A tyrosine on one helix of this target, a Mediator of RNA polymerase II transcription subunit from Arabidopsis thaliana, stands among a tryptophan, an isoleucine and an arginine, offering a binder both a ring to lean on and a hydroxyl to bond with. The binder here was an antibody Fv, numbered sequentially along each chain.

Target: MENENGDDWREEVFQKLRSMRERYLPHVTDVYQRLADKLNHEESLPQQQRSKHFDKFQSMKTNIEQLIQVLSLRKRNIMPILKDCRWDYYEKRIIYFLITLRTGWEDSTAKAASRSVS

Starting design: VH: EVQLQQPGPVLVKPGASVRMSCKASGYTFTEYSMNWVKQSHGKSLEWIGIINPKNGNTKYNQKFKGKATLTVDTSSSTAYMELNSLTSEDSAVYYCTRLFNLFSSENGDDYWGQGTSVTVSS VL: DVVLTQTPLSLPVNIGDQASISCKSTKSLVNFLDHNSLDWYLQKPGQSPQLLIYLASNRYSGVPDRFSGSGSGTDFTLKISRVEAEDLGVYYCFQNYNLPTFGSGTKLEIK

Structure prediction before any mutation:
């Protein structure tokens, strides 16, 4: 009831998240799947054979899982702590994150296909 | 009002299996995952695993893989946990709970059952 | 797995004392939205655990303001400014940043 006295802030947050979901979720899901596949392979190895960056990539996977959950929030599950969240700031972080990861993967394959399309 | 109803104490023999229930009411059962937590006497709480009632997907604490099996019956809004090959180390109180989660909890709420005490007889 | 280590494990106090409980994580609990995914629970004698503090510093509804949480990253603290009898029990830190884990527990008891 308190949240209904002025504005429906949950609806405002929900609409922002829906816009971000429509723009970024397919790309975030693609990055997630590639990272999960890489990490599943390394998890089958003895711990001493894993990359020294394994823990960093595992943390990135956890962050991407949480991002997918954020983008998929139902209106009723948007807690008050998210009311004043800096969504424009986090949107820029999503974009930077996606560019960085896609550039890294595409660079590893780009020498073979660098002139295919522009 | 959200309630998670668990049965009272059970006494079981070593080597047997036990299946305990957690009946949910006051909310739409399929919209929230159910967690299970073990509390042994004199020991801290241990997370056992989680089940998504919508699709039956589970994740387990590695310590409990092979020991615990989580299932749901959506028609009765009931979650189940089965413990197999019981030993005295399985004697504990077992809670079902909707643990706090920033992205699935409403208004910071979490809900716990009252716990089922399992005693494995010697 | 994320391991949460609480100190002390037992904290005897007099009524009115300040109490302080530490929780240290083996991994950072800062999520993508810069929230610290560390919660505090109290289990009073004979009861199920109950949420006190969520996301390091936010009091759950109905929790007295003598409870406060602080910290970030890997180091977190729960403070009780003036302990009352109803505060007795076992305090657990909890994280759900990765697969959920509980701290070892701190028993708050009267001297």
């Amino acid at each position: 009831m308190e949240n209904e006295n002025g504005d429906d802030w949950r609806e405002e947050v929900f609409q922002k998240l829906r816009s971000m979901r429509e723009r970024y979720l397919p790309h975030v899901t693609d990055v997630y799947q590639r990272l999960a596949d890489k990490l599943n392979h390394e998890e089958s190895l003895p711990q001493q054979q894993r990359s020294k960056h394994f823990d960093k990539f595992q943390s990135m996977k956890t962050n991407i899982e949480q991002l997918i959950q954020v983008l998929s929030l139902r209106k009723r599950n948007i807690m008050p702590i998210l009311k004043d969240c800096r969504w424009d700031y986090y949107e820029k972080r999503i974009i930077y994150f996606l560019i960085t990861l896609r550039t890294g993967w595409e660079d590893s394959t780009a020498k073979a296909a660098s002139r295919s399309v522009s | 009002e959200v309630q998670l109803q668990q049965p009272g104490p059970v006494l079981v023999k070593p080597g047997a299996s036990v299946r305990m229930s957690c009946k949910a009411s006051g909310y739409t059962f399929t919209e929230y995952s159910m967690n299970w937590v073990k509390q042994s006497h004199g020991k801290s709480l241990e997370w056992i695993g989680i089940i998504n009632p919508k699709n039956g997907n589970t994740k387990y604490n590695q310590k409990f893989k092979g020991k615990a099996t989580l299932t749901v019956d959506t028609s009765s809004s009931t979650a189940y946990m089965e413990l197999n090959s019981l030993t005295s180390e399985d004697s504990a109180v077992y809670y079902c709970t909707r643990l706090f989660n920033l992205f699935s909890s409403e208004n910071g709420d979490d809900y716990w059952g009252q716990g089922t005490s399992v005693t494995v007889s010697s | 797995d994320v391991v949460l280590t609480q100190t002390p494990l037992s904290l005897p106090v007099n009524i009115g004392d300040q109490a302080s409980i530490s929780c240290k994580s083996t991994k950072s609990l800062v999520n993508f939205l810069d929230h610290n995914s560390l919660d505090w629970y109290l289990q009073k004698p004979g009861q199920s655990p109950q949420l006190l503090i969520y996301l390091a510093s936010n009091r759950y509804s109905g929790v007295p303001d003598r409870f406060s949480g602080s910290g970030s990253g890997t180091d977190f603290t729960l403070k009780i400014s003036r302990v009352e009898a109803e505060d007795l029990g076992v305090y657990y830190c909890f994280q759900n940043y990765n697969l959920p884990t509980f701290g070892s527990g701190t028993k708050l008891e009267i001297k």

Nothing here was measured: the structures were computed, and the effect of each change was inferred from how a model rated the interface.

That tyrosine is Y90. In the starting design, light F32, L33 and D34 of CDR-L1 gathered around it. Heavy CDR-H3 lay across the target's V70, M79 and L82, while heavy E31 formed salt bridges with R74 and R76. The start served as the first running best.

## Variant 1: around M79

Heavy N101Y and S105N came with light Y54D. Heavy N101 had grazed the target's Q69, heavy S105 had brushed N77 and M79, and light Y54 had rested on M79. The variant came out far behind in the prediction, with no reliable placement on the target. Putting a charge beside a greasy methionine may have hurt, but so may either heavy change.

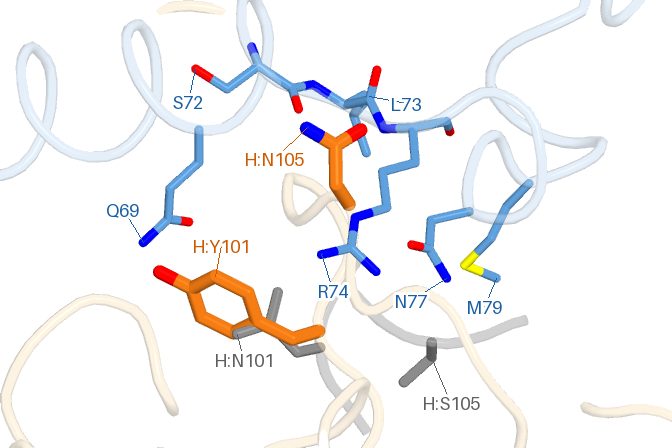
Heavy S105N and N101Y laid onto the earlier design's pose near target Q69, N77 and M79, with old side chains gray, new ones orange and target residues blue. Each close-up shows one of several predicted models, with close polar atoms joined by dashes; the description keeps to bonds found in a majority of the models.

## Variant 2: beta-branched side chains in CDR-H3

Heavy L102V and S104T were joined by light N98Y. Heavy L102 had touched the target's L82, the backbone of heavy S104 had hydrogen-bonded to N77, and light N98 had scarcely reached T62. This variant was expected to be a stronger binder and became the running best.

Heavy V102 now met both M79 and L82, heavy T104 lay against Q69, and light Y98 covered T62. Heavy F103 left Q69 and L73 and gained L82, while heavy S105 bonded to the backbone of R74. The loop seems to have settled more snugly, though no single change can claim the gain.

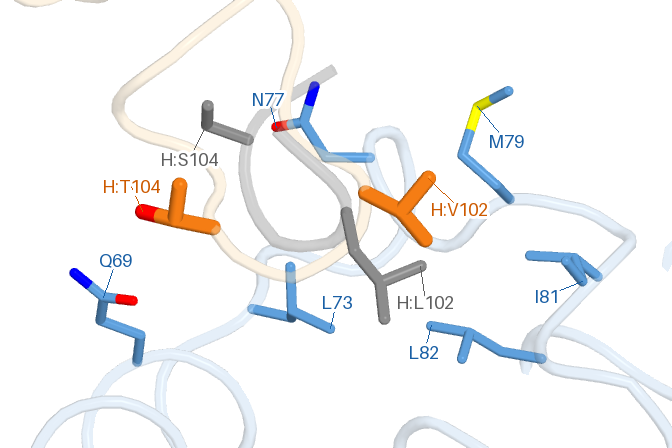
Heavy L102V and S104T beside target Q69, N77, M79 and L82.

## Variant 3: three aromatic positions

Heavy F103M was combined with light F32Y and Y97E. Heavy F103 had contacted the target's Q66, V70 and L82, light F32 had sat against N63, R93 and I94, and light Y97 had covered T62 and Q66 while hydrogen-bonding to N63. Together the changes were predicted to destabilize the complex severely. No dependable pose emerged, perhaps because two rings that covered helical surface vanished at once.

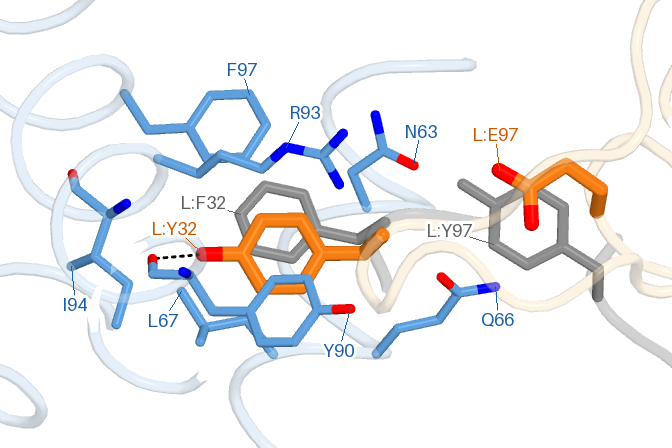
Light F32Y and Y97E with target N63, Q66, R93 and I94.

## Variant 4: a hydroxyl at heavy 103

Heavy F103Y altered the ring lying on the target's Q66, V70 and L82, and light Y98I replaced the ring on T62. The prediction put this pair far behind. Heavy Y103 now lay on I81 and L82, heavy F100 and V102 lost their hold on M79, and light I98 hardly reached T62. The hydroxyl may have fitted poorly in this nonpolar spot, displacing the loop.

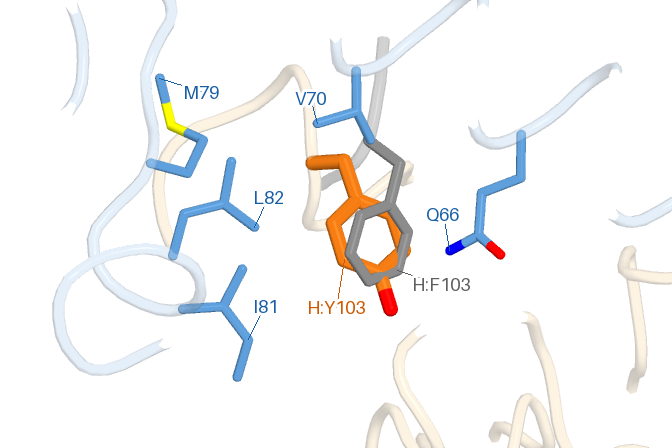
Heavy F103Y among target Q66, V70, I81 and L82.

## Variant 5: beside Y90

Light L33A shortened a leucine that touched the target's V70, W87 and Y90. Light D34E lengthened an aspartate that hydrogen-bonded to Y90 and paired with R93. A much weaker binder was expected, and the model could not place it with confidence. Alanine probably left a hollow, while glutamate may have kept the charge but spoiled its geometry.

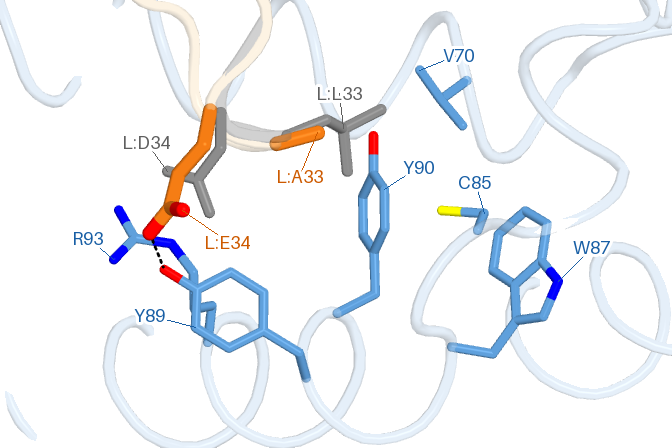
Light L33A and D34E near target V70, W87, Y90 and R93.

## Variant 6: three heavy-chain changes

Heavy N57K, F103Y and T104A came together. N57 had no lasting contact, F103 lay on the target's Q66, V70 and L82, and T104 touched Q69. The variant finished far behind in the prediction.

This time heavy Y103 kept the ring's partners but lacked the backbone hydrogen bond to V70. Heavy A104 only skimmed L73 and N77, and heavy K57 found no partner. Heavy F100, V102 and S105 also lost contacts, suggesting that both variants with tyrosine at 103 had unsettled the wider loop.

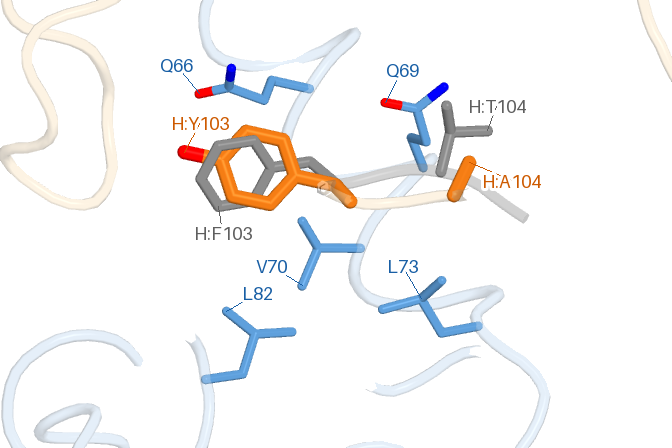
Heavy F103Y and T104A with target Q66, Q69, V70 and L82.

## Variant 7: near T62 and E65

Heavy K59R changed a lysine that barely reached the target's E65, and light Y98M changed the tyrosine on T62. Predicted binding was essentially unchanged, so the running best stayed. Heavy R59 made no steady contact, light M98 still covered T62, and light F32 picked up L67. A long nonpolar side chain apparently served about as well as a ring at light 98.

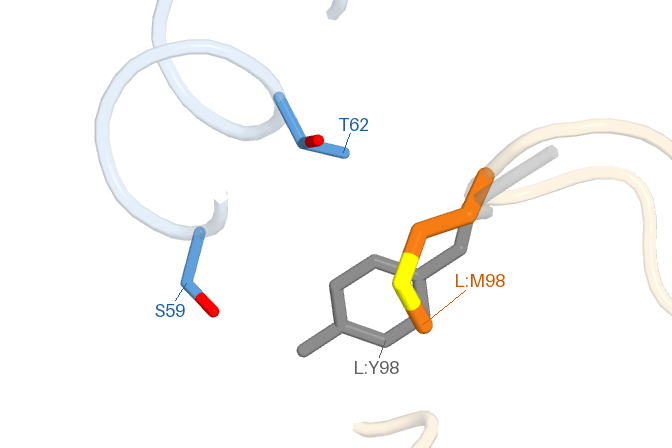
Light Y98M next to target S59 and T62.

## Variant 8: light 33 and the framework

Light L33A again trimmed the leucine on the target's V70, W87 and Y90, now alongside light Y54H at a framework position that only grazed M79. The pair was predicted to destabilize the complex greatly and yielded no trustworthy pose. Since both variants carrying L33A ended this way, the missing leucine is the likelier cause, although it was never tested alone.

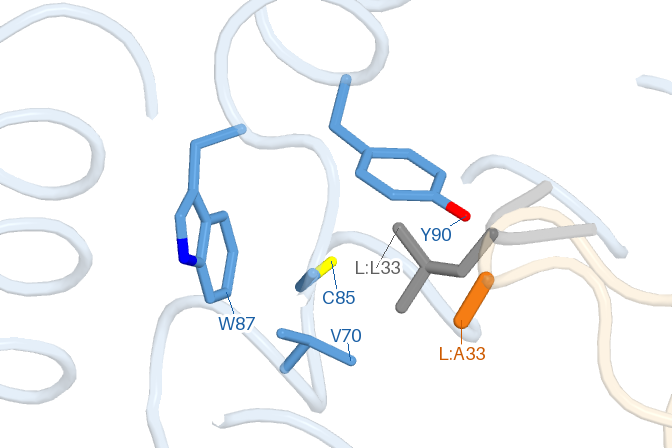
Light L33A facing target V70, W87 and Y90.

## Variant 9: three separate patches

Heavy S105D accompanied light F32T and Y98L. Heavy S105 had hydrogen-bonded to the target's R74 and N77, light F32 had touched N63, R93 and I94, and light Y98 had touched T62. This combination fell far behind in the prediction, without a settled binding position. Threonine could hardly fill the space of a phenyl ring, and aspartate cannot donate a hydrogen bond as serine's hydroxyl does; either might have mattered.

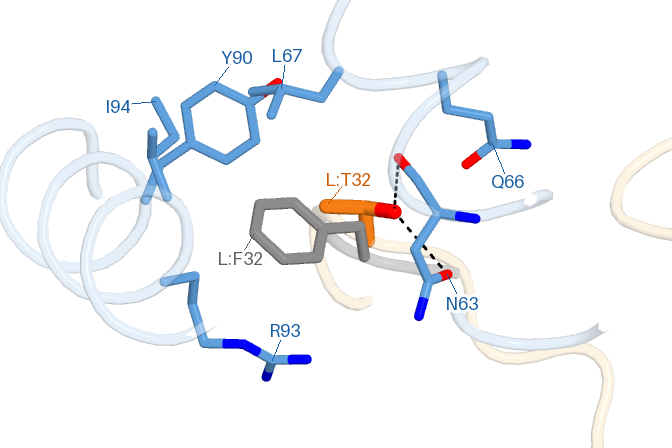
Light F32T with target N63, Q66, R93 and I94.

## Variant 10: the middle of CDR-H3

Heavy F103I, T104A and S105T changed consecutive residues that had spanned the target's Q66, Q69, V70, R74, N77 and L82. The result was expected to bind far more weakly. The model found no convincing arrangement, so any explanation is tentative, but new branching at 103 and 105 could have distorted a stretch that bonded through its backbone.

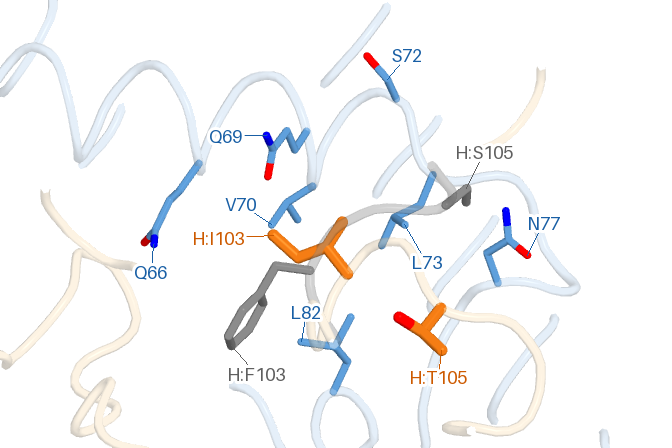
Heavy F103I and S105T near target Q66, V70, N77 and L82.

## Variant 11: three different loops

Heavy E31D came with light N58F and Y97H. Heavy E31 had paired with the target's R76, light N58 had brushed I81, and light Y97 had engaged T62, N63 and Q66. The modelled complex was strongly destabilized.

Heavy D31 formed salt bridges with both R74 and R76, and light F58 found no steady partner. Light H97 kept only T62, while heavy V102 lost L82 and light L33 lost W87. The extra salt bridge apparently could not make up for the lost packing and the bond to N63.

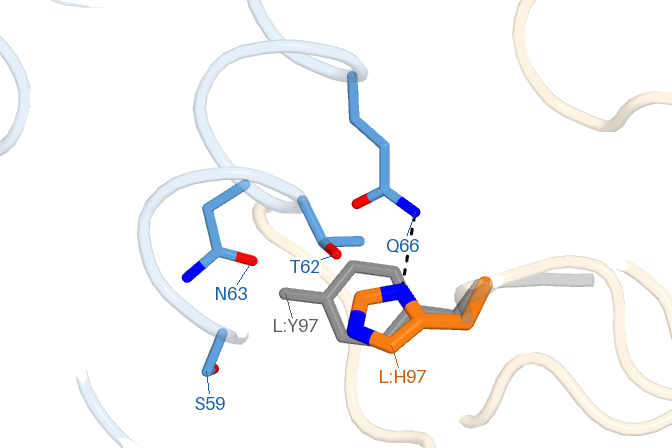
Light Y97H beside target T62, N63 and Q66.

## Variant 12: larger polar side chains

Heavy S105Q replaced the serine bonded to the target's R74 and N77, and light F32Y added a hydroxyl to the ring on N63, R93 and I94. The variant came out behind in the prediction.

Light Y32 reached the target's L67 and F97 and bonded to the backbone of Y90 and I94. Heavy Q105, however, touched only L73, and although heavy N107 picked up N77, heavy V102 lost L82. Losing the serine's hydrogen bonds plausibly outweighed the new contacts.

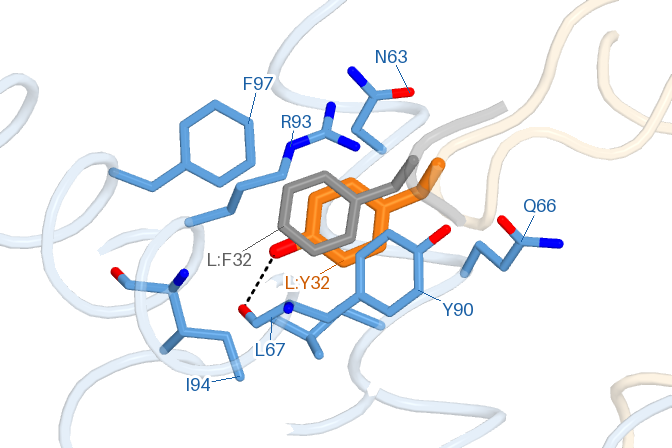
Light F32Y among target L67, Y90, R93, I94 and F97.

## Variant 13: the phenylalanines of CDR-H3

Heavy F100D removed the ring on the target's M79, and heavy F103T removed the one on Q66, V70 and L82. Expected binding dropped sharply, and no pose could be trusted. Small polar side chains were probably poor cover for this hydrophobic surface.

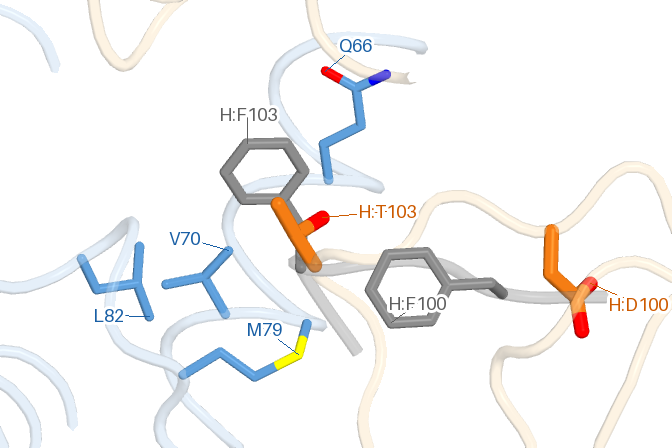
Heavy F103T and F100D with target Q66, V70, M79 and L82.

## Variant 14: heavy 107 and light 35

Heavy N107Y changed a residue with no regular target contact, and light H35F changed a histidine resting on the target's I81. The pair was predicted to stabilize the complex, and both changes were carried forward in a new running best.

Light F35 touched L82 as well as I81, while heavy F103 let go of L82. Light F32 gave up its backbone hydrogen bonds and packed against Q66 and L67. A nonpolar ring probably suited I81 and L82 better than histidine did, although heavy Y107, still without a steady contact, may have helped indirectly.

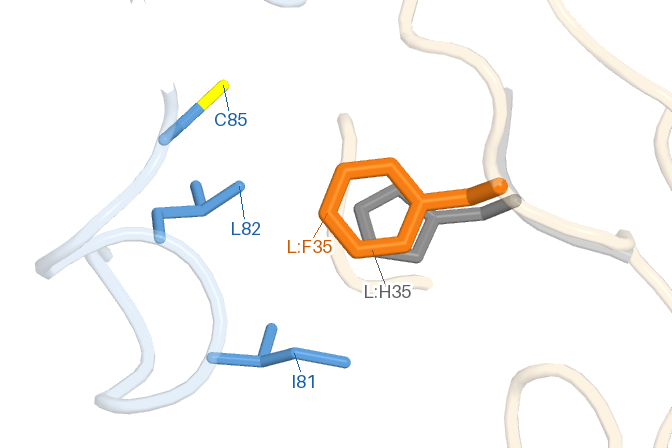
Light H35F next to target I81, L82 and C85.

## Variant 15: within the third loops

Heavy N101S and light P100G altered residues that had no consistent contact with the target. The variant came out about level in the prediction and was not kept. Neither new residue engaged the target; elsewhere, light K27 gained a hydrogen bond to Q58 and light L55 lost I81. Both positions seemed tolerant of these smaller residues.

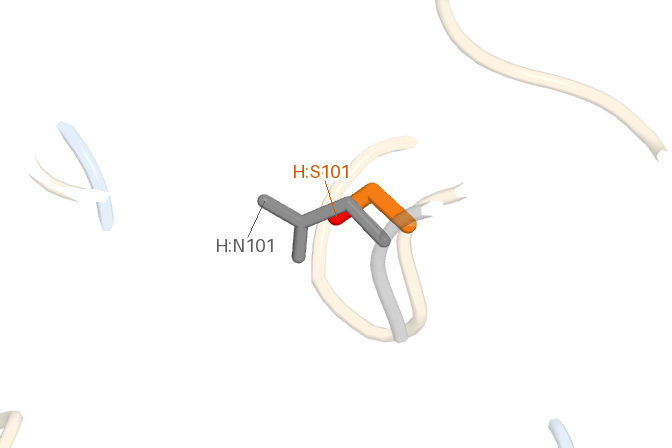
Heavy N101S, with no target residue close enough to be drawn.

## Variant 16: near N77 and M79

Heavy Y32F, F100D and T104S changed residues that had, respectively, hydrogen-bonded to the target's N77, rested on M79 and touched Q69. The outcome was a far weaker predicted binder with no clear pose. Both variants containing F100D lost their pose, which casts suspicion on a charge beside M79, though removing the hydroxyl of heavy Y32 could also have contributed.

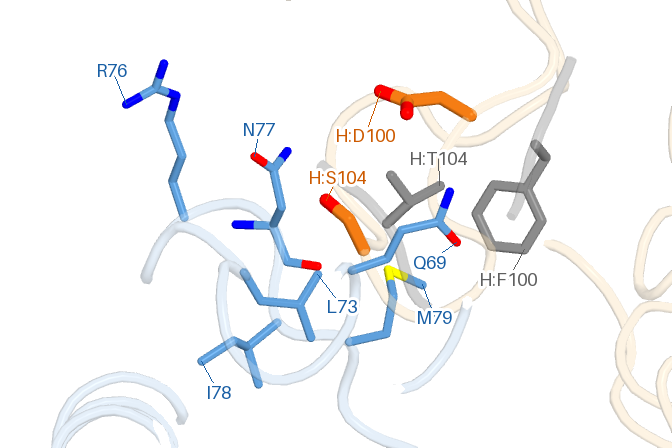
Heavy T104S and F100D laid onto the earlier design's pose near target Q69, N77 and M79.

## Variant 17: glutamates in CDR-L3

Light Y97E and Y98E replaced the tyrosines that together engaged the target's T62, N63 and Q66. The prediction left this variant far behind. Light E97 hydrogen-bonded to Q66, but light E98 scarcely touched T62, and both heavy F103 and light F32 lost their packing on Q66. These uncharged helix residues seemed to need broad cover that glutamates could not supply.

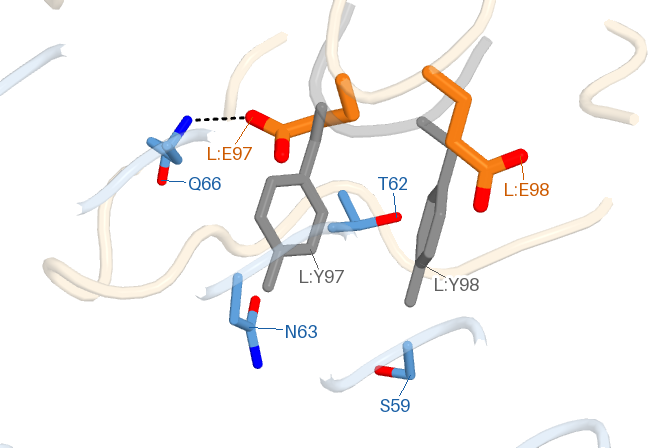
Light Y97E and Y98E beside target T62, N63 and Q66.

## What this target wants

The best design overall was variant 14, carrying heavy L102V, S104T and N107Y with light H35F and N98Y. It came out far ahead of the start in the prediction, although its modelled interface was only moderately confident.

Final design: VH: EVQLQQPGPVLVKPGASVRMSCKASGYTFTEYSMNWVKQSHGKSLEWIGIINPKNGNTKYNQKFKGKATLTVDTSSSTAYMELNSLTSEDSAVYYCTRLFNVFTSEYGDDYWGQGTSVTVSS VL: DVVLTQTPLSLPVNIGDQASISCKSTKSLVNFLDFNSLDWYLQKPGQSPQLLIYLASNRYSGVPDRFSGSGSGTDFTLKISRVEAEDLGVYYCFQNYYLPTFGSGTKLEIK

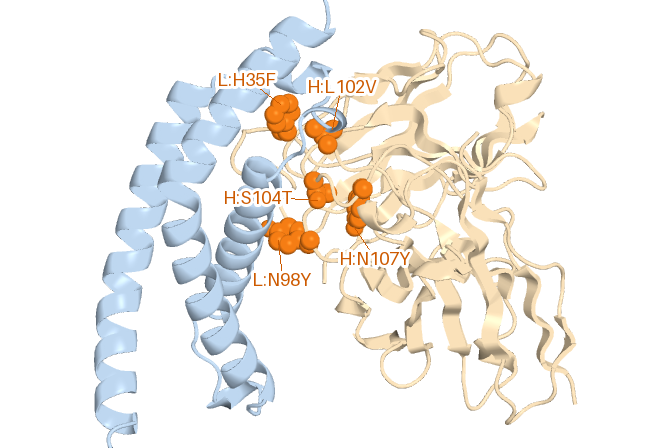
The whole final complex, with the target pale blue, the binder pale orange and side chains that differ from the start as orange spheres.

Because changes always came in groups, the lessons for single positions are inferences. The predictions favor nonpolar cover for the target's M79, I81 and L82, supplied by phenylalanine at heavy 100, valine at heavy 102 and phenylalanine at light 35. They also favor phenylalanine at heavy 103 against Q66 and V70, as every variant replacing it fell far behind.

Around the target's Y90, the preferred set is an aromatic ring at light 32, leucine at light 33 against W87, and aspartate at light 34 paired with R93. The polar R74 to N77 stretch suits serine at heavy 105, tyrosine at heavy 32 and an acid at heavy 31, with threonine at heavy 104 resting on nearby Q69. For T62, N63 and Q66, the predictions favor tyrosine at light 97 and tyrosine or methionine at light 98.

They argue against shrinking the hydrophobic anchors, placing acids against M79 or T62, and giving up snug packing for an extra polar contact.